Side-chain replacements in a nanobody designed against UniProt Q75QN6

The target, from the protein with UniProt accession Q75QN6: KPSMIQENLFIGGGLAARSIYTLQHLGITHVLCLCANEIGQSDTQYPDLFEYQNFSITDDEDSNIESIFQEALDFIKHGEETGGKILVHCFEGRSRSATVVLAYLMLQKKLTLLEAWSKLRKVHRRAQPNDGFARILINLDKKCHG

The starting binder, a nanobody (VHH): EVQLLESGGGLVQPGGSLRLSCAASGFTFSSYWMYWVRQAPGKGPEWVSTIAWGGGSTQYADSVKGRFTISRDNSKNTLYLQMNSLRAEDTAVYYCAKWGASKRVYGMDYRGQGTLVTVSS

The site comprised a target loop from Pro47 to Phe50, the strand that followed it with Glu51 and Gln53, and a helix bearing Asp74, Phe75, His78 and Thr82. In the starting model, the binder's CDR2 lay against target Pro47 and Asp48. Binder Trp33 and Tyr35 in CDR1 and Trp99 in CDR3 together spanned the loop, strand and helix, while framework Trp47 rested on target Thr82.

All structures and binding changes came from computational prediction, and none was measured. Residues were numbered sequentially along each chain, without an antibody numbering scheme. Each step was made from, and compared with, the best design up to that point, called the parent.

1. The variant with binder replacements Trp33Val and Val105Asn was predicted to bind more weakly than the parent. Trp33 had hydrogen-bonded to the backbone of target Pro47 and packed against Leu49, Phe50 and Glu51, whereas binder Val105 had no regular partner. The variant could not be placed reliably on the target. Loss of the broad indole ring and its NH donor was the likelier cause, although the two replacements were not separated. Neither was kept.

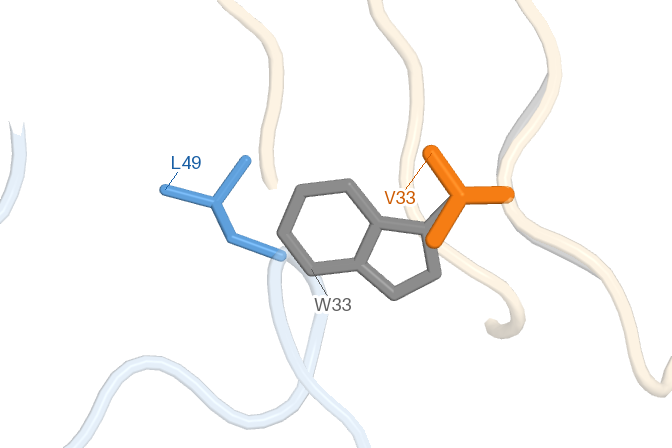
Trp33Val near target Leu49, with the old binder laid onto the new pose, the old side chain in gray, the new one in orange and the target residue in blue. Only one of the repeated predictions is pictured each time, with dashes for its possible hydrogen bonds; some don't hold up in repeat predictions, and the text doesn't count them.

2. Once Tyr35His was made in CDR1, the modelled interaction with the target was undermined. Tyr35 had linked the target's strand and helix, hydrogen-bonding to Glu51 and His78 while lying against His78 and Thr82. With histidine, the model settled on no dependable arrangement. Histidine can also form hydrogen bonds, but it is shorter and probably could not reach the partners of the tyrosine hydroxyl. Tyr35 stayed.

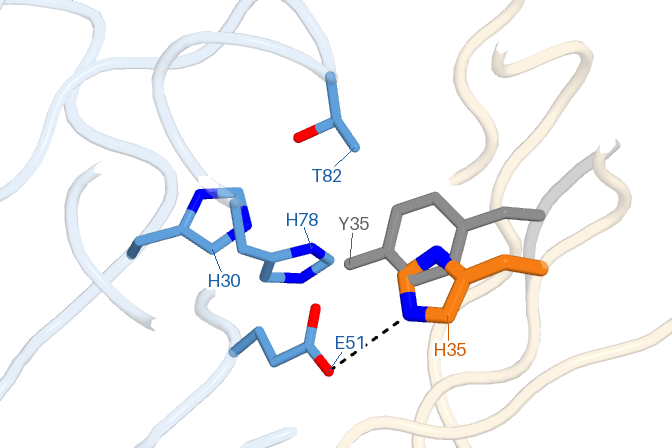
Tyr35His with target His30, Glu51, His78 and Thr82.

3. Here Trp99Ile and Arg104Tyr, both in CDR3, lowered predicted binding. Trp99 had covered Asp74, Phe75 and His78 on the target helix and formed a hydrogen bond with Gln53, while binder Arg104 had made no consistent contact. The new complex was too uncertain for its contacts to be read. Isoleucine offers neither a flat ring nor a side-chain donor, which plausibly explained the loss, though a contribution from position 104 could not be excluded. The parent was retained.

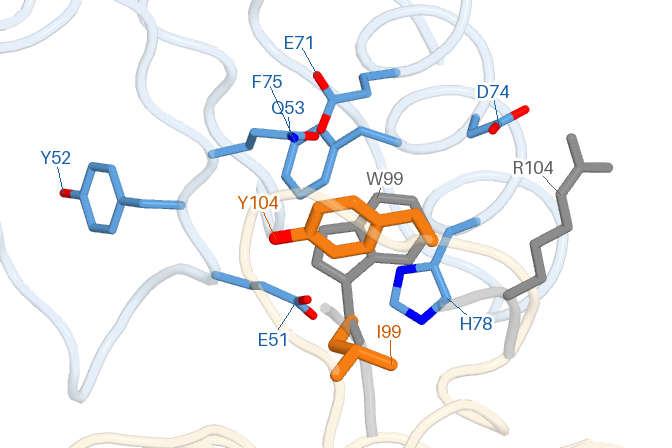
Trp99Ile and Arg104Tyr with target residues including Gln53, Asp74, Phe75 and His78.

4. Carrying Ala52Ser in CDR2 and Val105Thr in CDR3, the modelled complex appeared more stable than that of the parent. Ala52 had simply rested against target Asp48. Serine kept that contact and added hydrogen bonds to both the side chain and the backbone of Asp48, as suits a small hydroxyl beside a carboxylate. Thr105 only grazed target Asp74, where valine had held no lasting contact. The contacts pointed to serine as the main contributor, without isolating it. Both replacements were carried forward.

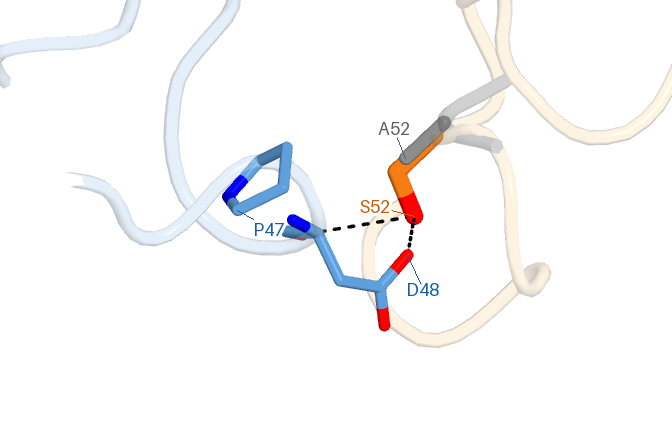
Ala52Ser beside target Pro47 and Asp48.

5. In terms of predicted binding, Gly55Ala in CDR2 was neither a gain nor a loss relative to the parent. Glycine and alanine each made only glancing contact with target Asp48. Elsewhere, binder Tyr106 gained packing against target Glu71, and binder Tyr35 lost its packing against Glu51. The added methyl seemed to be tolerated in this version of the loop without finding anything to hold, and Gly55 was kept.

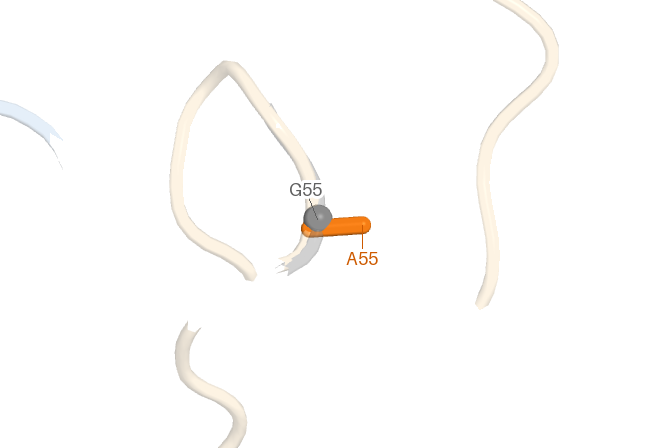
Gly55Ala, with no target residue near enough to be drawn.

6. The variant combining Tyr35Trp and Ser52Ala had far weaker computed binding than the parent. The pair removed the tyrosine hydroxyl that had served target Glu51 and His78, along with the serine hydroxyl beside Asp48, and no trustworthy binding geometry emerged. Alanine at 52 had been compatible with the starting interface, so the size of the drop suggested that the bulkier tryptophan also fitted poorly between strand and helix. Both replacements were discarded.

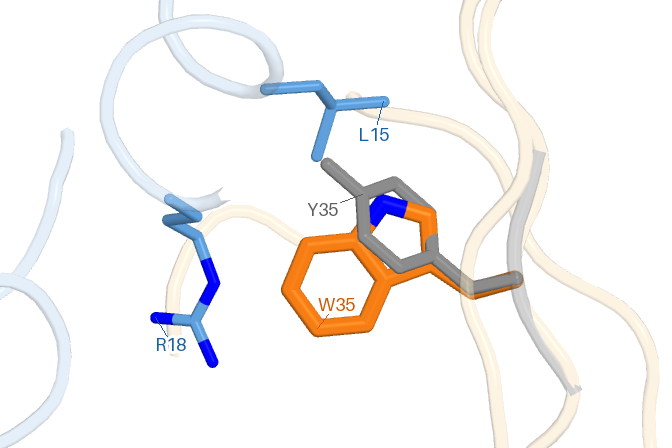
Tyr35Trp with target Leu15 and Arg18, the old binder laid onto the new pose.

7. Once Thr50Val and Ser52Ala were made in CDR2, the predicted interaction was severely undermined. Binder Thr50 had only brushed target Thr82, while Ser52 had hydrogen-bonded to Asp48. The variant's position on the target was unresolved. Valine is close to threonine in shape but lacks its hydroxyl, which may have helped organize the binder itself. The faint contact at 50 did not explain so large a loss, and its share could not be separated from that of position 52. The parent stood.

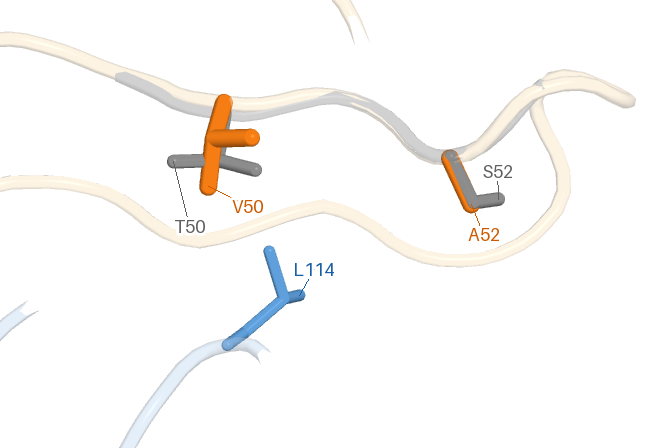
Ser52Ala and Thr50Val with target Leu114, the old binder superimposed on the new pose.

8. Here Trp53Val in CDR2 raised predicted binding by a large margin. Valine preserved the packing that tryptophan had made against target Pro47 and Asp48, and its backbone gained a hydrogen bond to Asp48. The backbone of binder Gly55 gained one too, and Tyr106 settled against target Glu71. The smaller, branched side chain probably let CDR2 close around the aspartate, whose carboxylate is a good acceptor for backbone NH groups. This variant became the parent.

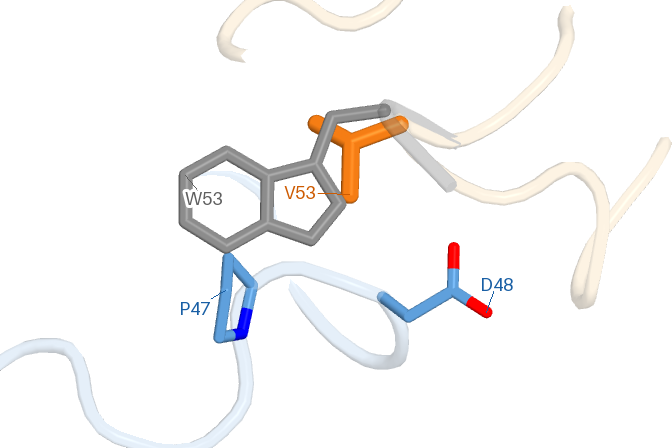
Trp53Val beside target Pro47 and Asp48.

9. With Trp33Phe in CDR1 and Ala101Asp in CDR3, the computed complex appeared far less stable than that of the parent. Phenylalanine still lay against target Phe50 and Glu51, but lost the contact with Leu49 and, lacking a ring NH, the hydrogen bond to Pro47. Binder Ser52 and Val53 also lost part of their hold on Asp48. New contacts from binder Trp99, Tyr106 and Met108 did not compensate. Position 101 had no stable partner before or after, although an added negative charge may have been unwelcome near this acidic surface. Neither replacement was kept.

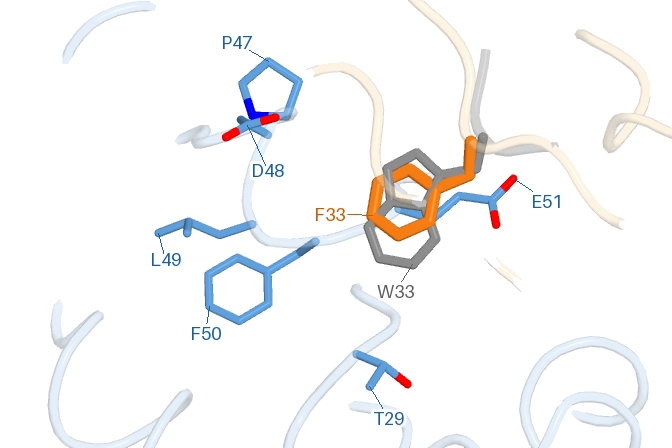
Trp33Phe with target Thr29 and the stretch from Pro47 to Glu51.

10. For modelled binding, Ala101Thr amounted to neither a gain nor a loss. Threonine just reached target Glu71, which alanine had not engaged. Binder Trp99 picked up packing against target Glu51, and Tyr106 against Gln70, while Met108 lost its contact with His78. Position 101 seemed to lie at the rim of the interface, with room for a small neutral side chain. The parent kept its alanine.

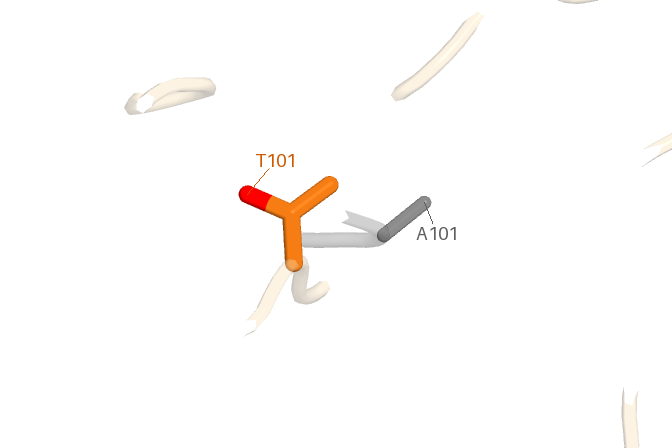
Ala101Thr, with no target residue within drawing distance.

11. The variant bearing Gly55Lys and Trp99Asn was predicted to bind far more weakly than the parent. The Gly55 backbone had been bonded to target Asp48, and Trp99 had bridged Gln53 and the helix. The model found no convincing placement for the variant. Asparagine can form hydrogen bonds but cannot cover the surface of an indole, a reading consistent with the isoleucine result in step 3. Lysine may also have disturbed the CDR2 turn. Both were dropped.

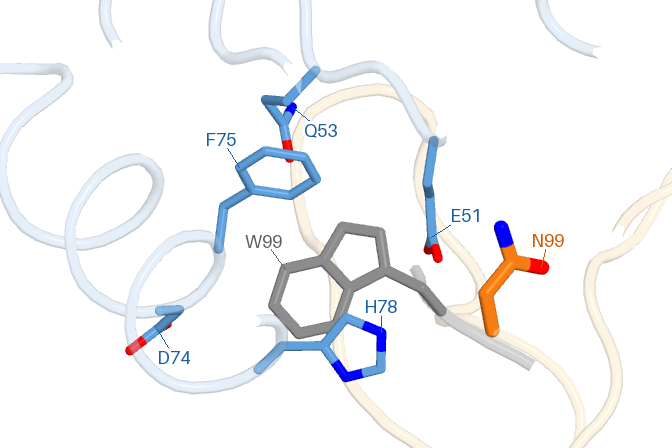
Trp99Asn with target Glu51, Gln53, Asp74, Phe75 and His78.

12. Once Gln59Tyr in CDR2 and Ala101Ser in CDR3 were made, the computed interaction was slightly strengthened. Gln59 had skimmed target Thr29 and Gly83, whereas the tyrosine packed against Thr29. Ser101 lightly touched target Glu71, where alanine had no regular contact, and binder Ser57 gained a hydrogen bond to the Asp48 backbone. A ring may have filled this edge better than a flexible amide, but the small gain belonged to the pair. Both were carried forward.

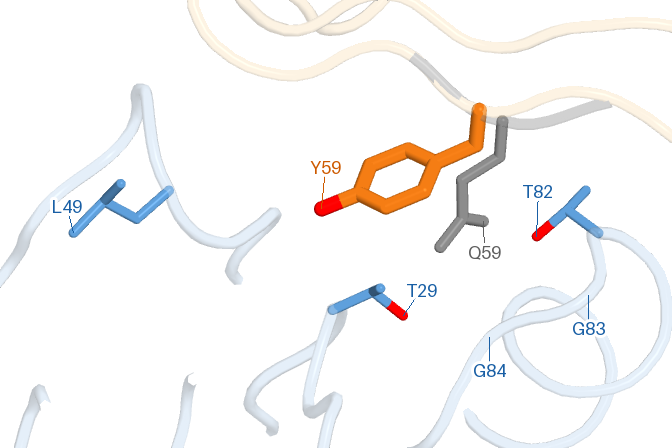
Gln59Tyr with target Thr29, Leu49, Thr82, Gly83 and Gly84.

13. Here Trp33Met and Val53Lys sharply lowered predicted binding. Both original residues had held the target loop, Trp33 at Pro47 and from Leu49 onward, and Val53 at Pro47 and Asp48. No reliable docked arrangement remained. Methionine lacks the ring and donor of tryptophan, and lysine, despite a charge complementary to Asp48, may not have supported the same CDR2 shape. Their separate effects were unknown, and the parent was retained.

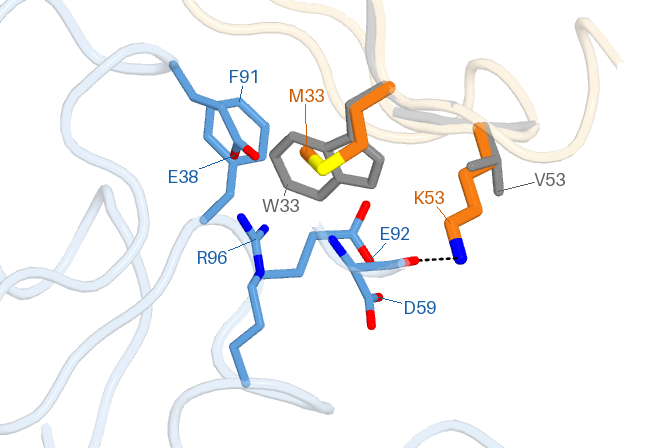
Trp33Met and Val53Lys with target Glu38, Asp59, Phe91, Glu92 and Arg96, the old binder laid onto the new pose.

14. Carrying Gly55Tyr, the modelled complex appeared far less stable than that of the parent. Gly55 had contributed a backbone hydrogen bond to target Asp48, and with tyrosine the binder's orientation became uncertain. The turn probably could not accommodate a large side chain, or had come to depend on backbone angles that favor glycine. Alanine had been tolerated in step 5, but it was much smaller and was tested before that hydrogen bond formed. Glycine stayed.

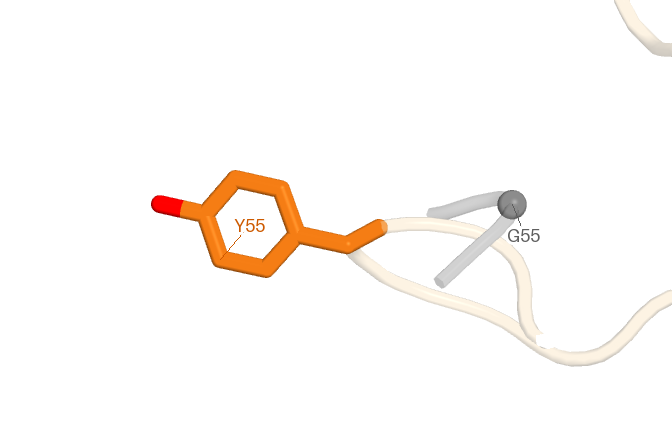
Gly55Tyr, with the old binder superimposed on the new pose and no target residue close enough to be drawn.

The best design overall was the one from step 12: EVQLLESGGGLVQPGGSLRLSCAASGFTFSSYWMYWVRQAPGKGPEWVSTISVGGGSTYYADSVKGRFTISRDNSKNTLYLQMNSLRAEDTAVYYCAKWGSSKRTYGMDYRGQGTLVTVSS

It carried Ala52Ser, Trp53Val, Gln59Tyr, Ala101Ser and Val105Thr. Its predicted binding was far better than that of the start, and its interface was modelled with confidence.

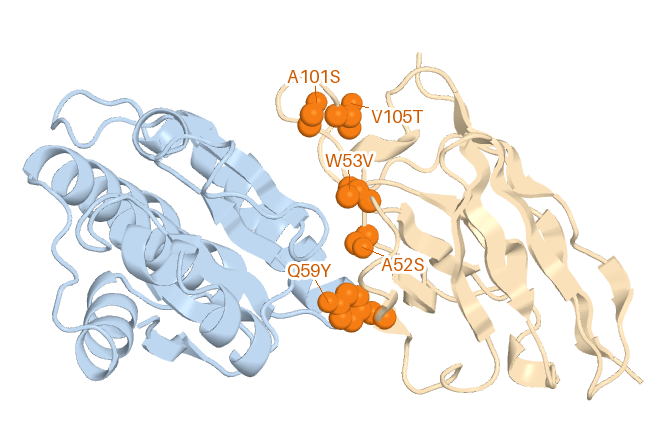
The whole final complex, with the target in pale blue, the binder in pale orange and the side chains that differ from the start as orange spheres.

The predictions favored a binder that surrounded target Asp48 with a compact CDR2: a small hydroxyl at 52, valine in preference to tryptophan at 53, and glycines at 54 to 56 offering backbone hydrogen bonds. They also favored three binder aromatics able both to pack and to hydrogen-bond. These were Trp33 along target Pro47 to Glu51, Tyr35 among His30, Glu51 and His78, and Trp99 between Gln53 and the helix. Of these three, only Tyr35 was replaced on its own, so the case for the tryptophans rested on contacts and paired replacements.

At the rim, binder Tyr59 and Thr105 accompanied predicted gains, and small neutral residues were accepted at 101. The predictions argued against histidine or tryptophan at 35, smaller residues at 33 or 99, and bulk at 55. With less certainty, because the changes came in pairs, they also disfavored removing the hydroxyls at 50 and 52, or introducing lysine at 53 or aspartate at 101.